Q: The target is an M23 peptidase from an unclassified Streptomyces: MNRLMRHSVTALAAAAFAVGGLAGTAQAAPAAPSGGDPTLTDVYIWATGVNLRQHPTRNSNVLAVRSTYWLDAVCQKRGEYVHDPAVGGNSWWTAVQEFSGSDIAWVNNLYLRGGEKIAGVPDC
The starting binder is an antibody Fv: VH: QVQLVQSGAEVKKPGASVKVSCKASGYTFTGHNLHWVRQAPGQGLEWMGYIVTRYNAVKYNEKFRGKATMTSDTSASTAYMELSSLRSDDTAVYYCARGTQHDTLLDYWGQGTTVTVSS VL: DIVMTQSPSTLSASVGDRVTITCKASQDIEDMLAWYQQKPGKAPKLLISDATSLASGVPSRFSGSGSGTEFTLTISSLQPDDFATYFCQQEYSTSGTFGQGTKLEIK

Modelled complex:
Amino acid sequence: MNRLMRHSVTALAAAAFAVGGLAGTAQAAPAAPSGGDPTLTDVYIWATGVNLRQHPTRNSNVLAVRSTYWLDAVCQKRGEYVHDPAVGGNSWWTAVQEFSGSDIAWVNNLYLRGGEKIAGVPDC
Amino acid sequence: QVQLVQSGAEVKKPGASVKVSCKASGYTFTGHNLHWVRQAPGQGLEWMGYIVTRYNAVKYNEKFRGKATMTSDTSASTAYMELSSLRSDDTAVYYCARGTQHDTLLDYWGQGTTVTVSS
Amino acid sequence: DIVMTQSPSTLSASVGDRVTITCKASQDIEDMLAWYQQKPGKAPKLLISDATSLASGVPSRFSGSGSGTEFTLTISSLQPDDFATYFCQQEYSTSGTFGQGTKLEIK
């Protein structure tokens, strides 16, 4: 596997557009998790150039781009199936927050540690 | 004008509990997370955790897990922090602070609530 | 956790002095660092975000610099109102830790 191709593929997919402001385009935040511990779970972006999106689909605005970065996960659900030839495929997306940031964004679980569906992150 | 107004000072005995409130005004309460920060006498600032006000979901500093319980009441635009099983080393000023919408800052702070734990 | 270490712990200076306060992170935090000022009996006040950006209403004698693991807060000409305690905070991880503080005292 060519590491340069992996970075190029990730960067091309991730760097489609400049990050827009989250304030004007925040959409359909997930419903509160039902039952269980209300404690947020730490999740980690292991890749470079990962898009954080408005909806759980690549057909939505990119709100931020993060690389090798810790986030707090609110919940996860199925969305668009994403296939990345270098990494595999995944239909699960996680709703996330940064430390001081208050807006919700979506990341495909393919780019998060923890396998297809992340243990400890509740369903939306 | 954004404001965070906290409940008044408390004097408690060891073993008691206390619930500190933080009432927000001047902005959309569910659009910003609220953080809790403590400061023991003569000491620095210590981050305790934050609450996602829209979902009533909490990230705790592990040091305070089980000691602190953070909740919010969106209909009252108010966040709460309850401290249980108080000890003398829980004596501190407790601040609530608003997280910004997009950046990683605490831009507005409450006036602080002094909790004194003494026998 | 990311450990933030400030130096010095206490700094004595006179009005008109140029002072610098340093904050070191235990890992690379990019530019994700804030500086706060706190006066006795008052809540902290945001001075600088993203290592270098002055918050609204903060006098231009305050400046921040650095990236990665080492950051500085500089006051170019110290004023009487600047005697306070200064804290850095990393904004990189979800745990958002503070430095231990630097107390700036009148000499």
Where do they meet?

A: Every structure and outcome here is a computed prediction, untested by experiment. Numbering runs sequentially along each chain, not by an antibody scheme. The site spans target strands and loops, including Leu40, Asp42, Tyr69, Asp72 and the stretch from Gln97 to Ile104.

Q: Heavy Thr104, in CDR-H3, rests against target Ser100 and hydrogen-bonds to it through its backbone. Does T104N enhance binding?

A: Yes, predicted binding is enhanced, and this design becomes the current lead. Asn104 only grazes target Phe99, Ser100 and Gly101, so its contacts don't explain the gain.

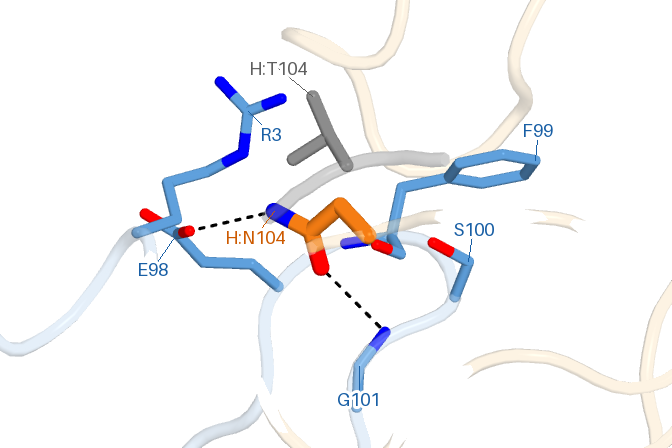
Heavy T104N near target Phe99 and Ser100, with the old side chain gray, the new one orange and target residues blue. Dashes in these pictures mark polar contacts in a single prediction; the text follows the consensus of the predictions, so the two can differ.

Q: Light Glu91, in CDR-L3, forms a salt bridge with target Arg3 and leans on Phe99. What happens with E91T?

A: Predicted binding decreases sharply. Thr91 hardly reaches Phe99, though heavy Asn33 and Asn104 gain contacts. Losing the charge and reach of glutamate probably costs more than those repay in this setting.

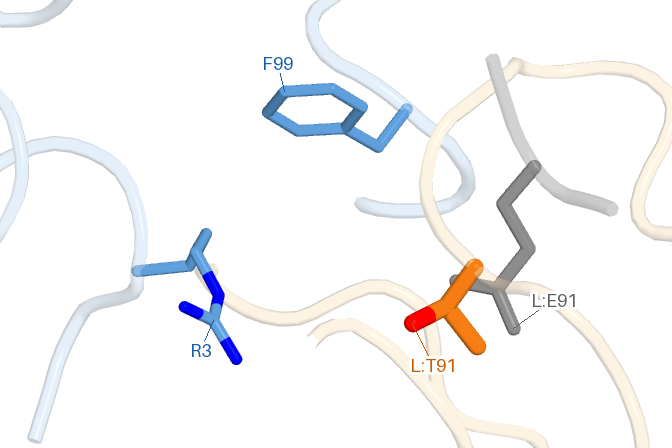
Light E91T with target Arg3 and Phe99.

Q: Heavy Val52, in CDR-H2, sits against target Leu40. If the current lead acquires V52L, which way does binding move?

A: Far downward, most likely. The complex has no reliable predicted arrangement, so there are no new contacts to read. The longer leucine may not fit the way this lead sits on the target.

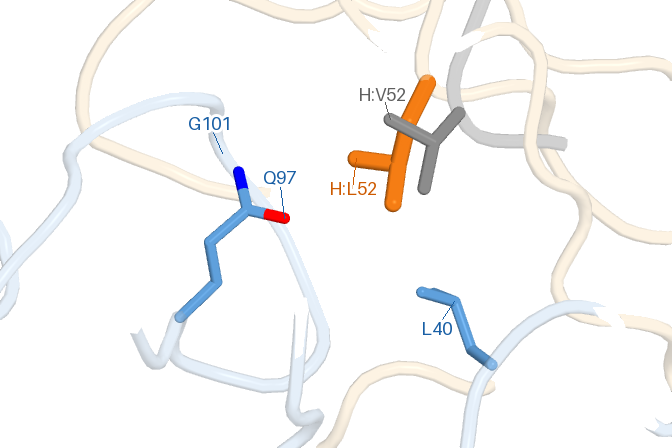
Heavy V52L with target Leu40, Gln97 and Gly101.

Q: Light Met32, in CDR-L1, lies against target Tyr69. Following M32F, how does the design compare with the current lead?

A: It is predicted to bind worse. Phe32 meets target Phe99 instead, and heavy Asn33 gains a hydrogen bond to target Gln97. A rigid ring may fit beside Tyr69 less readily than flexible methionine.

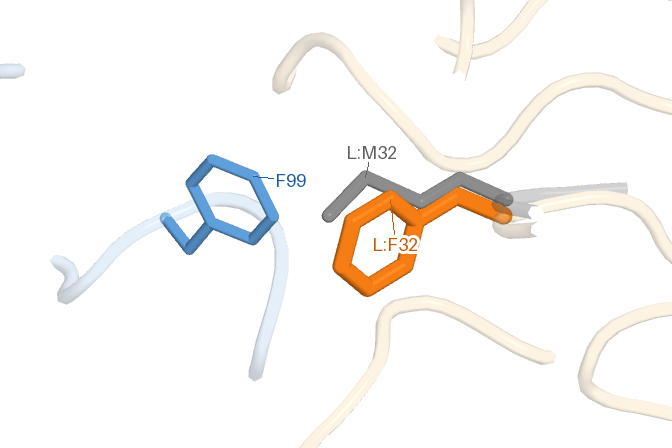
Light M32F with target Phe99, the old binder overlaid on the new pose.

Q: Would light M32W, at that same contact with Tyr69, help or hurt?

A: It is predicted to hurt badly, leaving no dependable placement. Both aromatic replacements lose, the larger by more, which suggests limited room.

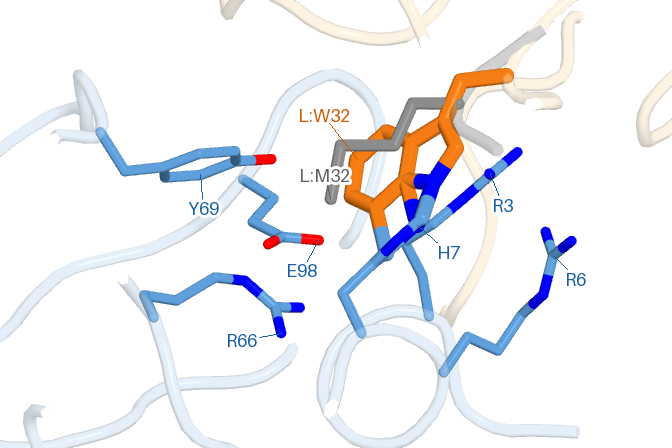
Light M32W with target Arg66, Tyr69 and Glu98.

Q: Heavy Tyr55, in CDR-H2, hydrogen-bonds to the backbone of target Pro30 and touches Ala31, Ala32, Pro33 and Val74. Which direction does binding move with Y55W?

A: Steeply downward in the prediction, with no clear binding position. Tryptophan lacks the hydroxyl and adds bulk, and either could be responsible.

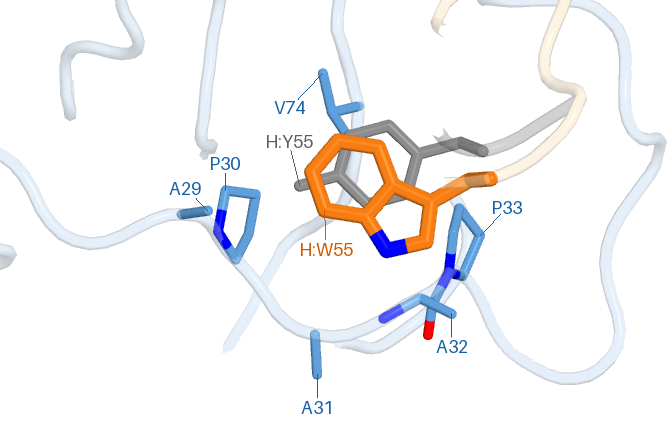
Heavy Y55W with target Ala29 through Pro33 and Val74.

Q: Is binding enhanced by heavy L105A together with light D31G, E91T and S93T?

A: Beforehand, heavy Leu105 grazes target Ser100 and light Ser93 grazes target Phe99. Light Asp31 and Glu91 form salt bridges with target Arg6 and Arg3, respectively, and Glu91 also touches Phe99. Predicted binding is enhanced, and all four mutations enter the current lead.

The binder shifts. Thr91 lies against Phe99, Ala105 and Thr93 make only glancing contact, and Gly31 makes no steady contact. Heavy His35 gains a hydrogen bond to the Phe99 backbone, heavy Tyr60 meets target Asp37, and heavy Tyr55 trades target Pro30, Ala32 and Pro33 for Ile104. The shift may be why E91T, harmful alone, is tolerated here, but no single mutation can take the credit.

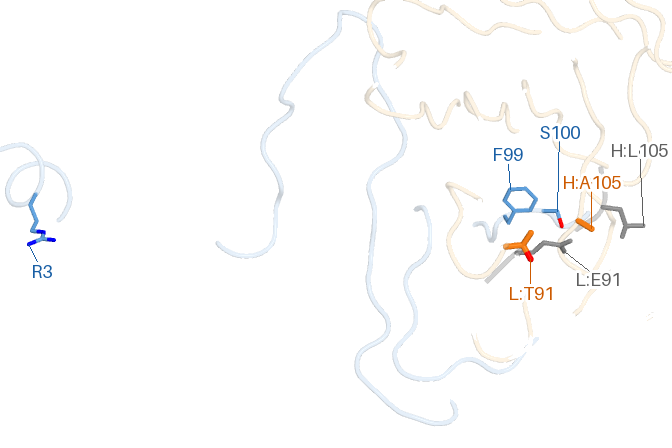
Light E91T and heavy L105A with target Arg3, Phe99 and Ser100.

Q: Heavy Val58, in CDR-H2, shares a backbone-to-backbone hydrogen bond with target Leu40. What happens with V58A?

A: Computed binding decreases greatly. That bond survives and heavy Asn104 gains contact with target Ser100, but heavy Tyr60 and Arg65 lose contacts with target Asp37, and Tyr60 loses its bond to target Thr39. Valine, which favors extended backbones, may brace this stretch of the binder.

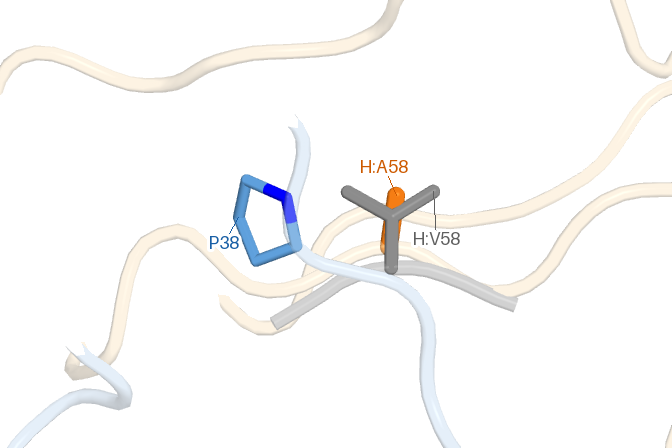
Heavy V58A with target Pro38, the old binder overlaid on the new pose.

Q: Light Gly96, in CDR-L3, just brushes target Phe99. If the current lead acquires G96M, where does binding go?

A: Far downward, the prediction says. Met96 does press against Phe99, but heavy Arg65 and Thr69 lose hydrogen bonds to target Asp37, and heavy Thr100 loses one to target Ser100. The added bulk probably nudges the partners out of alignment.

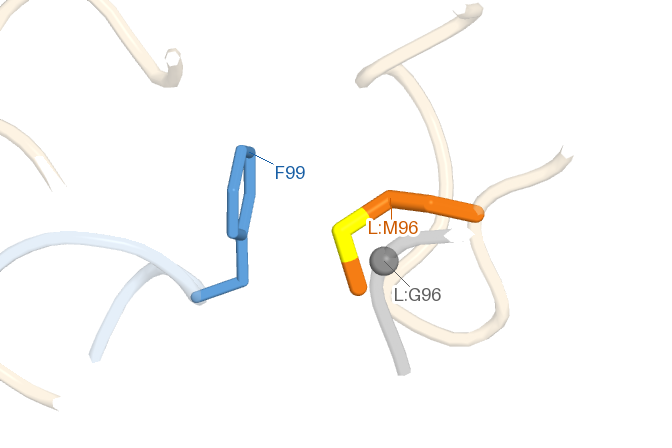
Light G96M with target Phe99.

Q: Heavy Val52 now rests on target Gln97. Following V52L in this setting, how does the design compare with the current lead?

A: It is predicted to bind better and takes over as the current lead. Leu52 keeps the Gln97 contact, while heavy Asn33 gains a hydrogen bond to the target Phe99 backbone and heavy Asn104 loses one to target Ser100. The same mutation does badly in the earlier lead, so the shifted binder probably has room for leucine that it lacks before the shift.

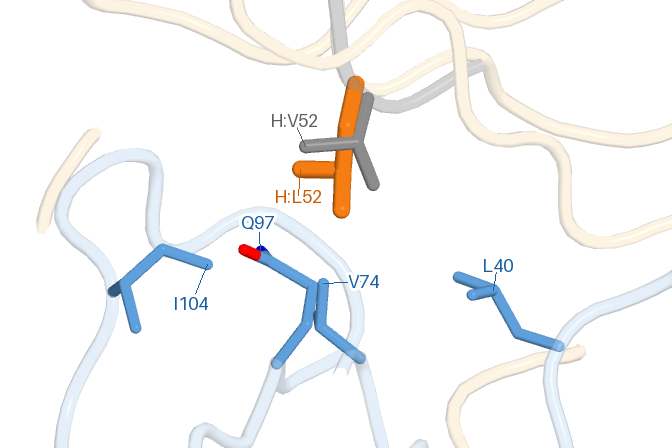
Heavy V52L with target Leu40, Val74, Gln97 and Ile104.

Q: Which direction does binding move with heavy N33V and N104V plus light T91N and T94I?

A: Both heavy asparagines hydrogen-bond to the target Phe99 backbone, and Asn104 also to target Glu98 and the Ser100 backbone. Both light threonines touch Phe99, and Thr94 bonds to target Asp72. Predicted binding moves far downward, with no trustworthy pose. Valine and isoleucine side chains cannot form hydrogen bonds, a plausible cause, though the four effects can't be separated.

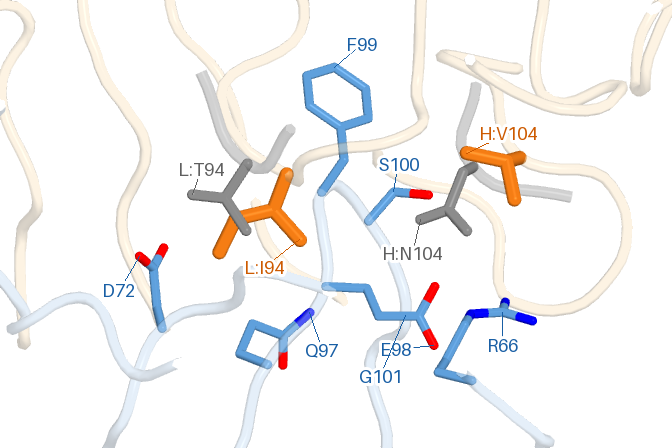
Light T94I and heavy N104V, overlaid on the earlier pose, with target Asp72, Glu98 and Phe99.

Q: Would heavy Y50W, G99H and A105Y with light Y92M help or hurt?

A: Heavy Tyr50 bonds to target Asp72 and touches Leu40 and Gln97. Heavy Gly99 skims target Ser100, to which the heavy Ala105 backbone bonds. Light Tyr92 lies on target Tyr69 and bonds to the Thr68 backbone. The set is predicted to hurt severely, and no convincing complex emerges. Three larger side chains may crowd the interface, and both tyrosine hydroxyls are gone, but no one cause is isolated.

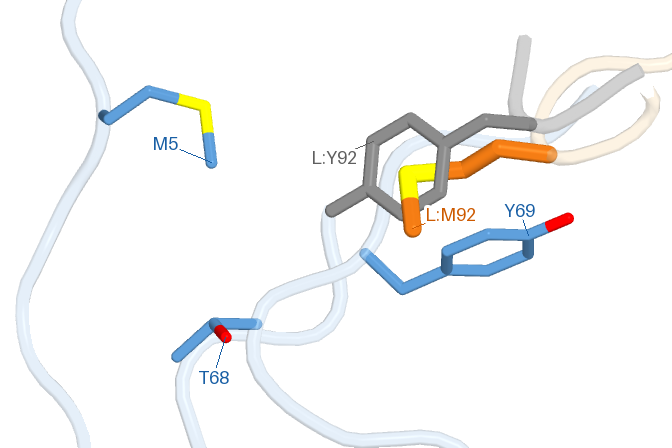
Light Y92M, overlaid on the earlier pose, with target Met5, Thr68 and Tyr69.

Q: Is binding enhanced by heavy H35L, G99S and T100N with light T91W?

A: Heavy His35 and light Thr91 both contact target Phe99, with His35 bonding to its backbone. Heavy Thr100 bonds to target Ser100, which heavy Gly99 skims. Predicted binding is greatly diminished, and the binder's position is uncertain. Lost hydrogen bonds or crowding around Phe99 could each contribute.

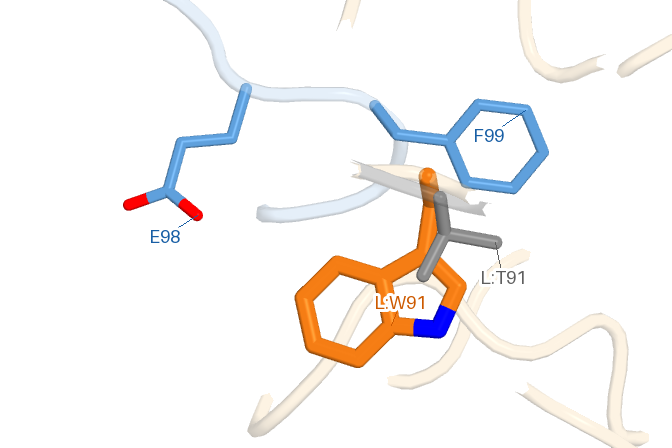
Light T91W, overlaid on the earlier pose, with target Glu98 and Phe99.

Q: Suppose heavy H35W and K59Q come in with light Q89F and T94R. What happens to binding?

A: Heavy His35 and light Gln89 and Thr94 all flank target Phe99. Heavy Lys59 forms salt bridges with target Asp42 and Asp72, and Thr94 also bonds to Asp72. Modelled binding decreases sharply, without a settled pose. Glutamine gives up the lysine's charge, and three bulkier residues may overfill the space around Phe99, though their shares are unknown.

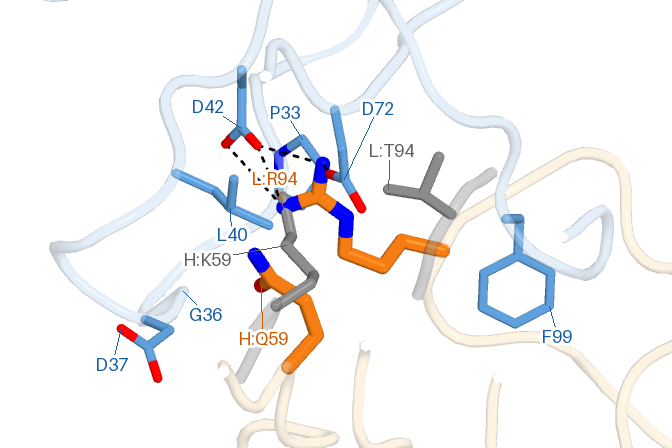
Light T94R and heavy K59Q with target Leu40, Asp42, Asp72 and Phe99.

Q: Heavy Gly99, in CDR-H3, has only that faint contact with target Ser100. If the current lead acquires G99S alone, which way does binding move?

A: It is expected to fall a long way. Ser99 only brushes target Phe99 and Gly101, and the binder shifts. Hydrogen bonds form to target Pro38, Thr39 and Ser100, but heavy Asn33 and His35 both lose theirs to the Phe99 backbone. Glycine's small size or backbone freedom probably lets this target loop seat closely, consistent with the losses in both combinations that replace it.

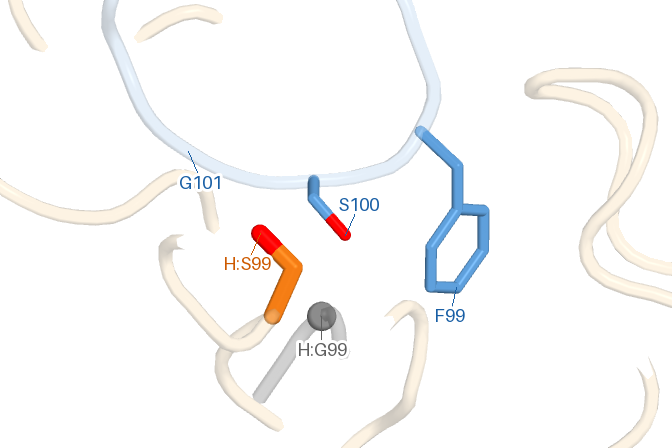
Heavy G99S with target Phe99, Ser100 and Gly101.

Q: Which design ranks highest overall?

A: The one with heavy V52L, T104N and L105A and light D31G, E91T and S93T, which is predicted to bind far better than the start: VH: QVQLVQSGAEVKKPGASVKVSCKASGYTFTGHNLHWVRQAPGQGLEWMGYILTRYNAVKYNEKFRGKATMTSDTSASTAYMELSSLRSDDTAVYYCARGTQHDNALDYWGQGTTVTVSS VL: DIVMTQSPSTLSASVGDRVTITCKASQDIEGMLAWYQQKPGKAPKLLISDATSLASGVPSRFSGSGSGTEFTLTISSLQPDDFATYFCQQTYTTSGTFGQGTKLEIK

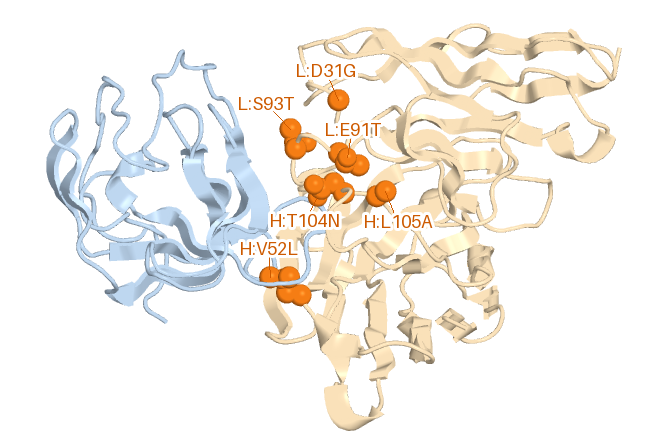
The whole final complex, with the target pale blue, the binder pale orange and side chains that differ from the start as orange spheres.

Q: What does this target want from a binder?

A: The predictions favor a snug pocket for target Phe99, lined by heavy His35, Trp47 and Leu106 and light Gln89, Thr91 and Thr94. Polar side chains at heavy Asn33, His35, Thr100 and Asn104 hydrogen-bond to the same target loop.

Around it, they favor a positive charge at heavy Lys59 for target Asp42 and Asp72, and hydroxyls at heavy Tyr50 and light Thr94 for Asp72. Flexible light Met32 and aromatic light Tyr92 cover target Tyr69, while heavy Val58 appears to support the framework contacts with target Asp37 and Thr39. Heavy Leu52 and light Thr91 suit the site only alongside the other retained mutations.

The predictions disfavor replacing heavy Gly99 or light Gly96, putting aromatic rings at light 32 or tryptophan at heavy 55, and combining mutations that add bulk or remove hydrogen bonds around target Phe99.